A lone tryptophan lies on a strand at the binding site of the target, a cystatin domain-containing protein from a eukaryote. The site also takes in a helical surface rich in histidines and charged residues, and the binder is a 124-residue nanobody.

Target sequence: MSSVSKNQMGPVKDVDPKIAEIVSTREIKHAAIHALHEKHRENKMHKFVEDNFQEHVQAWKPLKYAEEVVAYGVNYFVKVQIAPTLCVHIRVHRQKHHDVWDFYSLHETIKHNQATCIWTIDEPLVYFNA

Starting nanobody: QVQLVESGGGLVQPGGSLRLSCAASGFTSDKILYAWFRQAPGKEREGVSWLLAITGDTTYVDSVKDRFTISRHNANNTVYLQMNMLKPEDTAIYYCAALPLSGRVRIGRSSYYWGQGTQVTVSS

A model of the two together, with the target as the first chain:
Amino acid sequence: MSSVSKNQMGPVKDVDPKIAEIVSTREIKHAAIHALHEKHRENKMHKFVEDNFQEHVQAWKPLKYAEEVVAYGVNYFVKVQIAPTLCVHIRVHRQKHHDVWDFYSLHETIKHNQATCIWTIDEPLVYFNA
Amino acid sequence: QVQLVESGGGLVQPGGSLRLSCAASGFTSDKILYAWFRQAPGKEREGVSWLLAITGDTTYVDSVKDRFTISRHNANNTVYLQMNMLKPEDTAIYYCAALPLSGRVRIGRSSYYWGQGTQVTVSS
């Protein structure tokens, strides 16, 4: 690694088997679904989260990812399908010197004038710092 | 102070049932992923079931699906594992675990709170 840049997300790629495995661990999957559920309660957005959370856990399919190399590890931004037309975008981090992964957040957007973490499958994965 | 105290382990014949209990105290919110893990002799500790406290949603590994049921009694914050149709391969120390979901969520054993474990032995 020759350099680390702030807020420099690399190109979006099809997810590879290693990244798919990591973001599909029970800990990350449940942390992400919990974050989605909490946002739904906070904003009362029933239309975008009509399927039960069990269905989202079972439909969980990573599609795309990008990475940002930073001083103390790598940030991964991952587009994950949770229903036929719906996705979440998650941020996880791998520590530089340890095989330790952290779930950071879901990418928040605005739909119907309310914050949500639900994206459509066609919306692009973009950088977020949250 | 967070504490998890397991009980209900024991010796049971194949095909039998046991109900494990985990008294959870010291948590102030429903932002918890509760889990049961087990460790068989000579093997790594593995998760077997999970319960997301805020929604009640549950998941299981395939080897225990339809035989084990995780549940939670909200009033006394006790997490249960009902184990039916027990097999010799279910023999293990069973651990109650809790993963706080507030803020960053670290993957790995250090991120869970752990009980001390209860032995389950399935033998004829």

Residues are numbered sequentially along each chain, without an antibody numbering scheme. All structures and outcomes are computed rather than measured. Each candidate is compared with the parent sequence, meaning the best design up to that point.

Carrying Ile54→Ala in CDR2, the binder is predicted to attach less firmly. The isoleucine rests against target His34 and His37, whereas the alanine candidate has no reliable pose. A methyl group probably covers too little of those rings to hold this version of the loop.

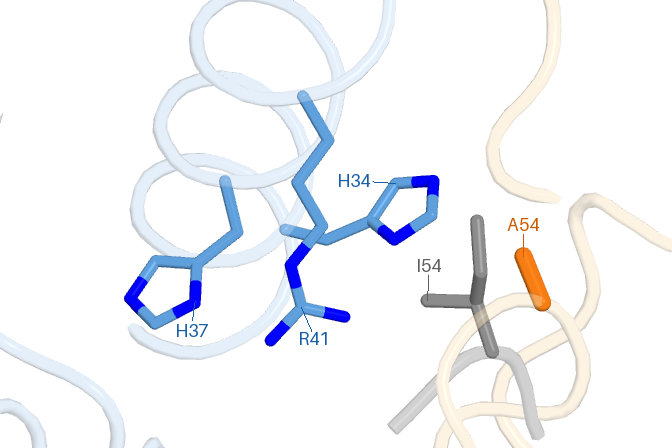
Ile54→Ala near target His34 and His37, with the old side chain gray, the new one orange and target residues blue. Only one of the repeated predictions is pictured each time, with dashes for its possible hydrogen bonds; the description keeps to bonds found in a majority of the models.

Checked in silico, Leu52→Asn in CDR2 with Ile107→Thr in CDR3 looks like a downgrade. Binder Leu52 touches target His34, while binder Ile107 lies against target Ile28 and Trp101 and pairs backbones with the latter. The model cannot place the candidate with confidence. Both swaps make a greasy contact polar, and either could be responsible.

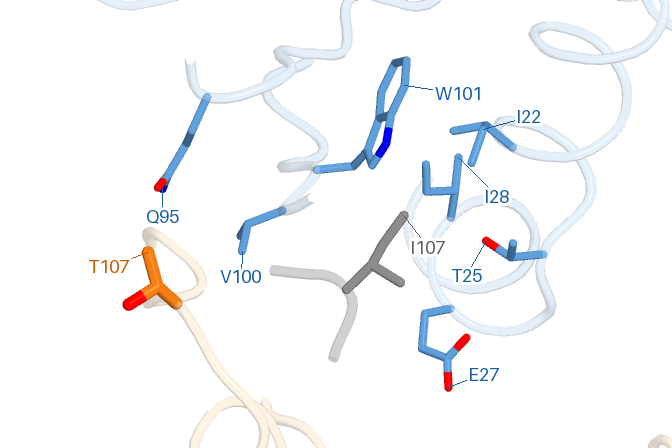
Ile107→Thr, overlaid on the parent's pose, near target Ile28 and Trp101.

The CDR1 candidate Leu33→Lys shows a loss in predicted affinity. The leucine leans on target His30, and no dependable pose emerges with lysine. A positive charge is plausibly unwelcome so near the target's Arg26 and Lys29.

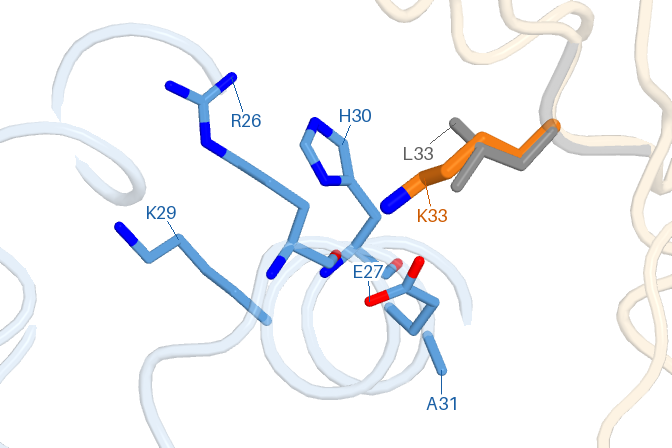
Leu33→Lys, overlaid on the parent's pose, near target Arg26, Lys29 and His30.

The candidate combining Ile54→Ala and Thr59→Asp, both in CDR2, is expected to bind far more strongly than the parent sequence. Binder Thr59 offers only a hydrogen bond to target Arg26. Aspartate forms a salt bridge with that arginine, hydrogen-bonds to target His30 and nestles against both. Binder Ala54 merely grazes target His34, while binder Leu52 and Asp57 now reach target Phe53. Since the alanine alone is a setback, the gain points to the aspartate, whose charge complements this basic patch. Both swaps are carried forward.

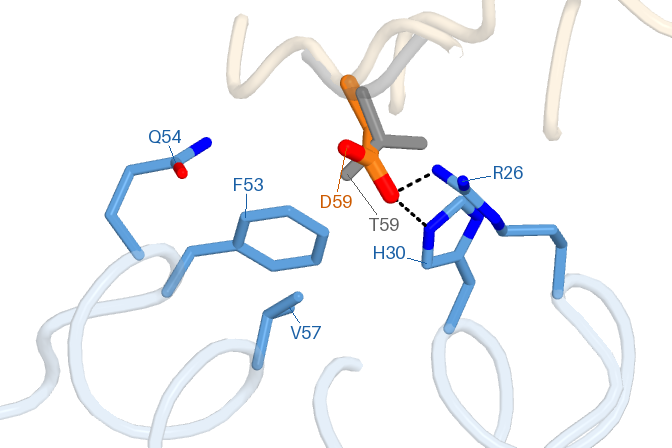
Thr59→Asp near target Arg26 and His30.

Two changes are made next, Leu33→Phe and Arg104→His in CDR3, and the predicted outcome is a steep decline. The phenylalanine extends the leucine's contact with target His30 to Arg26 and Glu27. The histidine still touches target Tyr104 but lacks the hydrogen bond that arginine makes there in this parent. A bulky ring may crowd the helix despite its added contacts, though the two effects cannot be separated.

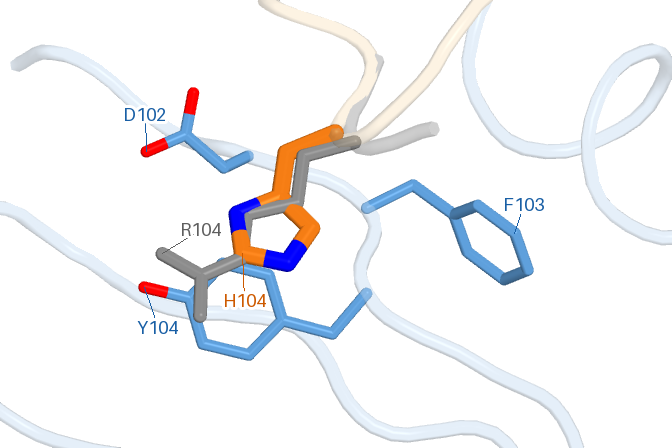
Arg104→His near target Asp102, Phe103 and Tyr104.

With Leu52→Pro and Asp59→Gln, the binder is modelled as attaching much less firmly. The leucine's contact with target Phe53 and the aspartate's bonds to target Arg26 and His30 give way to an uncertain pose. Neutral glutamine cannot form a salt bridge, and proline may also distort CDR2.

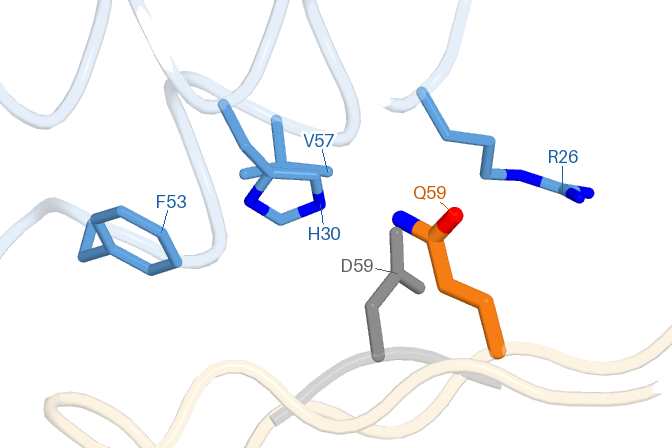
Asp59→Gln near target Arg26 and His30.

In silico, Asp59→Ala with Arg104→Ser looks like a major downgrade. Alanine has no group with which to bond to target Arg26 or His30, and serine is probably too short to cover target Tyr104 as arginine does. No credible pose is found, so these remain chemical inferences.

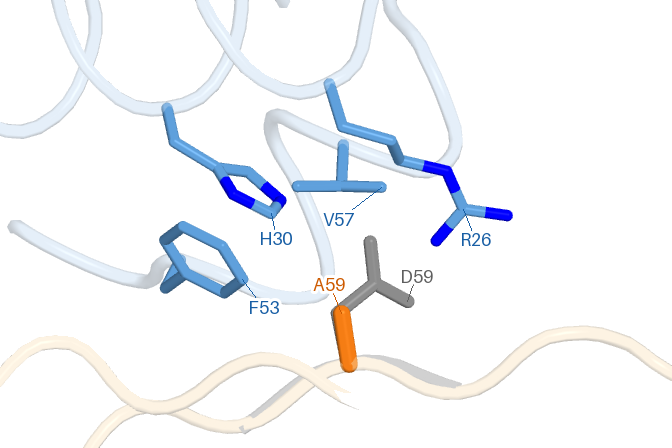
Asp59→Ala, overlaid on the parent's pose, near target Arg26 and His30.

The candidate bearing Arg104→Met and Ile107→Trp suffers a large loss in computed affinity. Methionine only brushes target Phe103 and Tyr104, without arginine's hydrogen bond. Tryptophan keeps neither the isoleucine's fit against target Ile28 and Trp101 nor its backbone pairing, and binder Val105 stops resting on target Phe103. The indole may be too large for its niche, prying CDR3 from the strand.

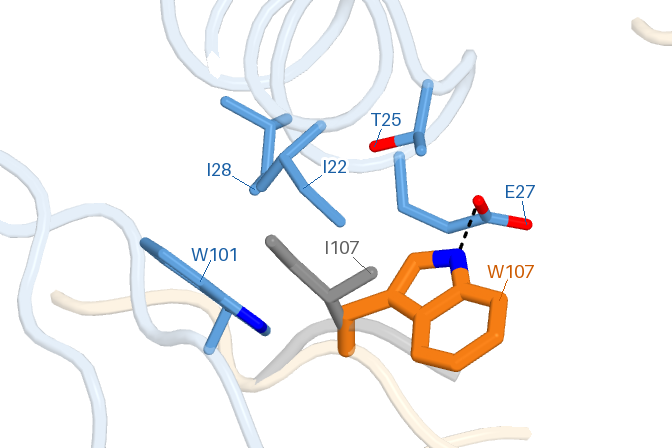
Ile107→Trp near target Ile22, Ile28 and Trp101.

Thr55→Pro in CDR2 together with Arg109→Leu in CDR3 is expected to give stronger binding than the parent sequence. Binder Thr55 has no lasting contact in the parent, but proline settles against target His37 and Phe53, rings that suit its compact, nonpolar shape. Binder Asp59 adds a salt bridge to target Lys29, and binder Leu52 trades target Phe53 for Ile33, although some packing is lost elsewhere. Neither residue at binder position 109 touches the target steadily, so proline is the likelier contributor, but it is not tested alone. Both swaps are kept.

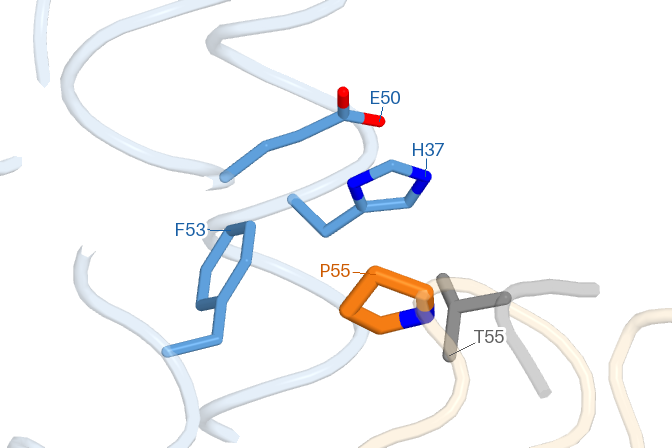
Thr55→Pro near target His37 and Phe53.

The swaps Trp50→Glu and Pro55→Gln are then made in CDR2, and predicted binding declines sharply. Glutamate replaces the tryptophan's packing on target Arg26 with a salt bridge and hydrogen-bonds to target His30. Glutamine gives up target His37 and Phe53 for a hydrogen bond to His34, while binder Leu52 shifts from target Ile33 and His34 to Phe53. The new polar bonds apparently do not repay the lost nonpolar contact.

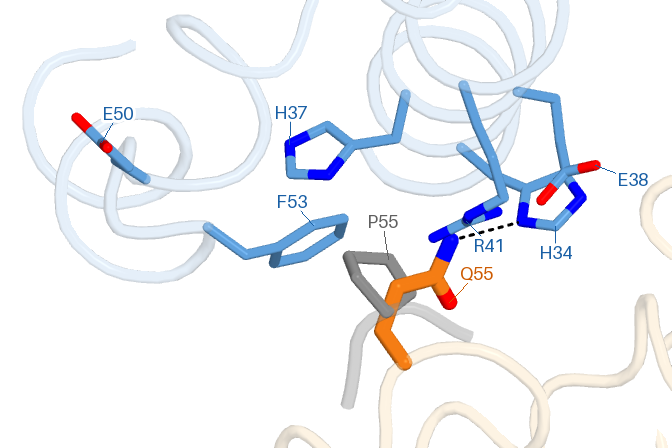
Pro55→Gln near target His34, His37 and Phe53.

Carrying Asp59→Tyr and the CDR3 swap Leu99→Phe, the binder is predicted to hold far less firmly. In the parent, the aspartate bridges target Arg26 and Lys29, and the leucine lies against target Glu27. The candidate finds no convincing pose, perhaps because the charge is gone or because the larger rings do not fit.

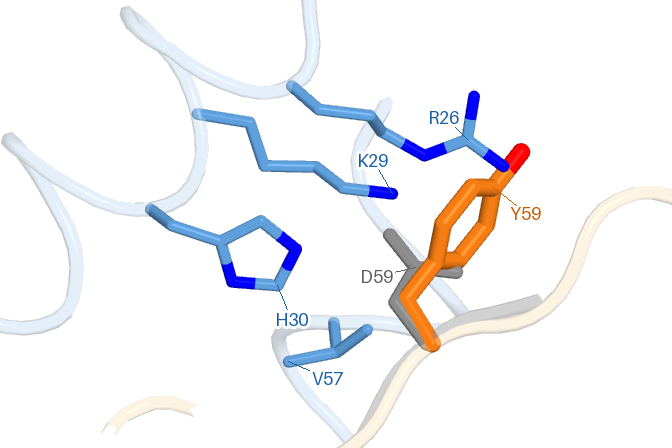
Asp59→Tyr, overlaid on the parent's pose, near target Arg26, Lys29 and His30.

Checked computationally, Lys31→Glu in CDR1 with Asp59→Thr looks like a severe downgrade. Like the lysine, glutamate touches target His34, and it adds a hydrogen bond there, but it brings a like charge close to target Glu38. Threonine reduces the aspartate's network to a hydrogen bond with target Arg26, and neighboring CDR2 contacts slip. That reversal of an earlier gain could well account for the result.

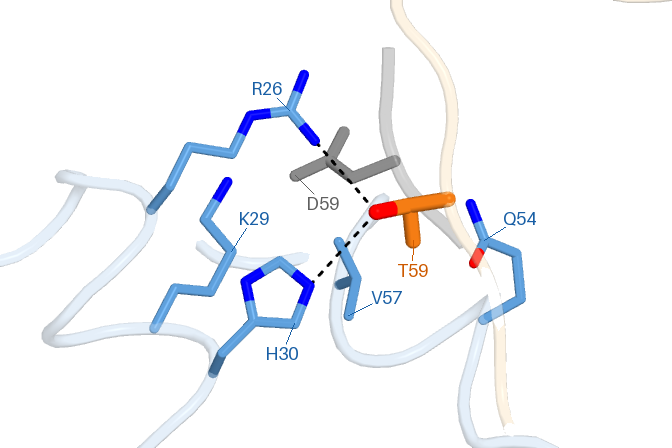
Asp59→Thr near target Arg26, Lys29 and His30.

The CDR2 candidate Asp57→Ser shows a gain in predicted affinity and becomes the parent sequence. Serine keeps the aspartate's contacts with target Phe53 and Gln54 and drops the one with target Val57, so contacts alone do not explain the gain. A small neutral group may be cheaper to shield from water on this uncharged surface.

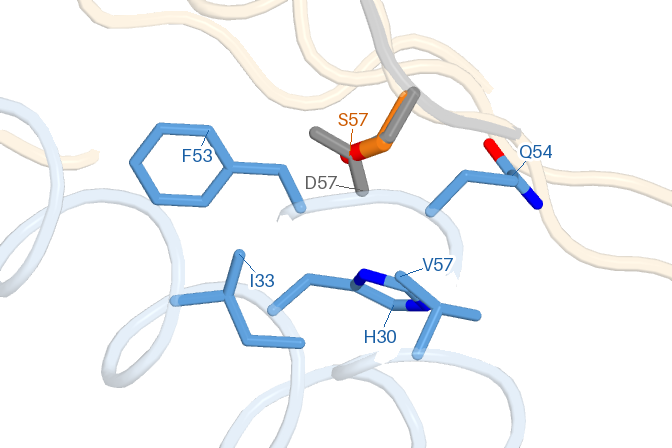
Asp57→Ser near target Phe53, Gln54 and Val57.

The candidate with Lys31→Ala and Arg104→Ile is expected to bind much more weakly than the parent sequence. Alanine loses both the lysine's contact with target His34 and its salt bridge to target Glu38. Isoleucine stays on target Tyr104 and adds Asp102. Some packing appears elsewhere, but binder Asp59 loses its bridge to target Lys29 and binder Pro55 leaves target Phe53, suggesting a shift across the helical face.

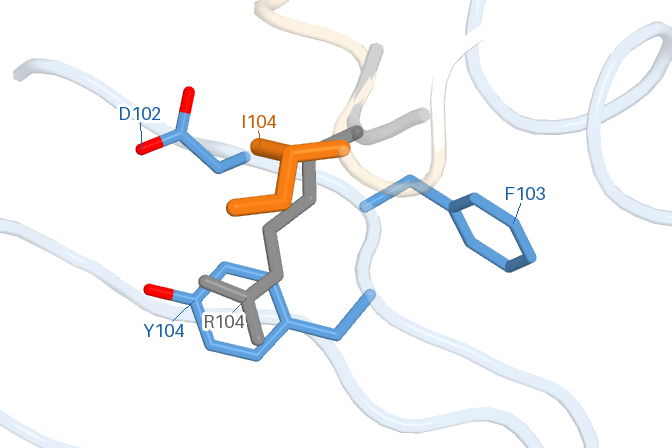
Arg104→Ile near target Asp102, Phe103 and Tyr104.

When Arg104→Ile is made alone, predicted binding is essentially unchanged, and the parent is retained. Isoleucine again touches target Asp102 as well as Tyr104, so the arginine's charge seems dispensable. The preceding loss therefore points to Lys31→Ala, alone or in combination.

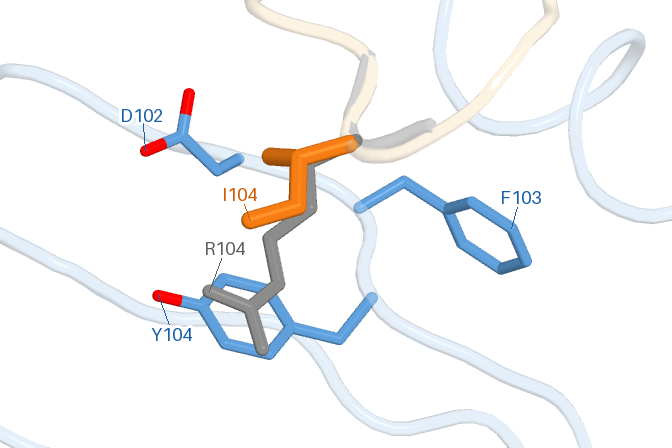
Arg104→Ile beside target Asp102 and Tyr104.

Carrying Lys31→Asp, the binder is predicted to attach about as firmly as the parent sequence, which stays in place. The salt bridge to target Glu38 becomes a close approach of like charges, yet aspartate still touches target His34 and gains a hydrogen bond to it. Set beside the alanine result, this suggests that reaching the histidine matters more than charge.

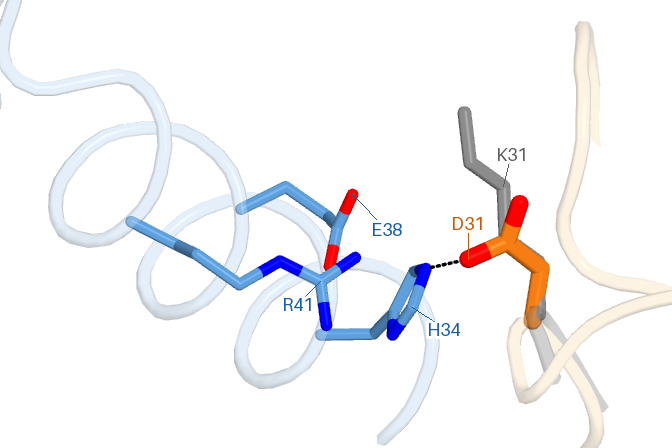
Lys31→Asp near target His34 and Glu38.

The best design overall carries Ile54→Ala, Thr55→Pro, Asp57→Ser, Thr59→Asp and Arg109→Leu. It has a confidently modelled interface and is predicted to bind far better than the start.

Final nanobody: QVQLVESGGGLVQPGGSLRLSCAASGFTSDKILYAWFRQAPGKEREGVSWLLAAPGSTDYVDSVKDRFTISRHNANNTVYLQMNMLKPEDTAIYYCAALPLSGRVRIGLSSYYWGQGTQVTVSS

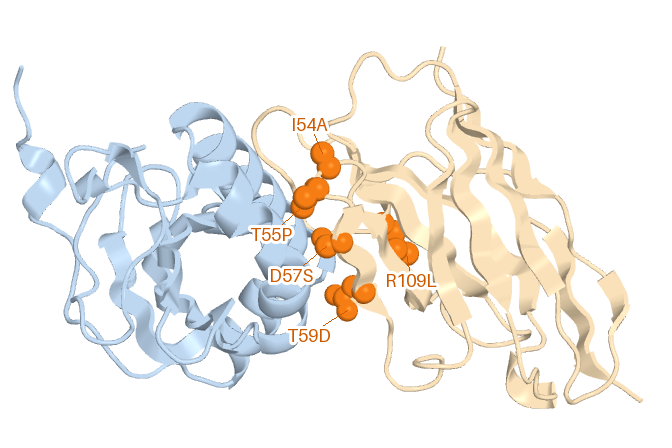
The final complex, with the target pale blue, the binder pale orange and side chains that differ from the start as orange spheres.

Against this target, the predictions most clearly favor aspartate at binder position 59, facing target Arg26, Lys29 and His30. Every candidate that removes it fares much worse, although each carries a second swap. Nearby, they favor a small neutral serine at binder position 57 against target Phe53 and, less certainly, proline at binder position 55 against target His37 and Phe53. Binder Trp50, Leu52 and Leu33 supply nonpolar packing along the helix, and alanine at binder position 54 is accommodated when Asp59 is present.

In CDR3, the favored arrangement pairs the backbones of binder Val105 and Ile107 with target Phe103 and Trp101, with the isoleucine tucked against target Ile28. Binder position 104 accepts arginine or isoleucine against target Tyr104, and binder position 31 accepts lysine or aspartate, both of which reach target His34. The predictions discourage lysine at binder position 33 and, on the weaker evidence of paired swaps, alanine at 31, large rings at 33, 99 or 107, and trading nonpolar packing for extra polar bonds.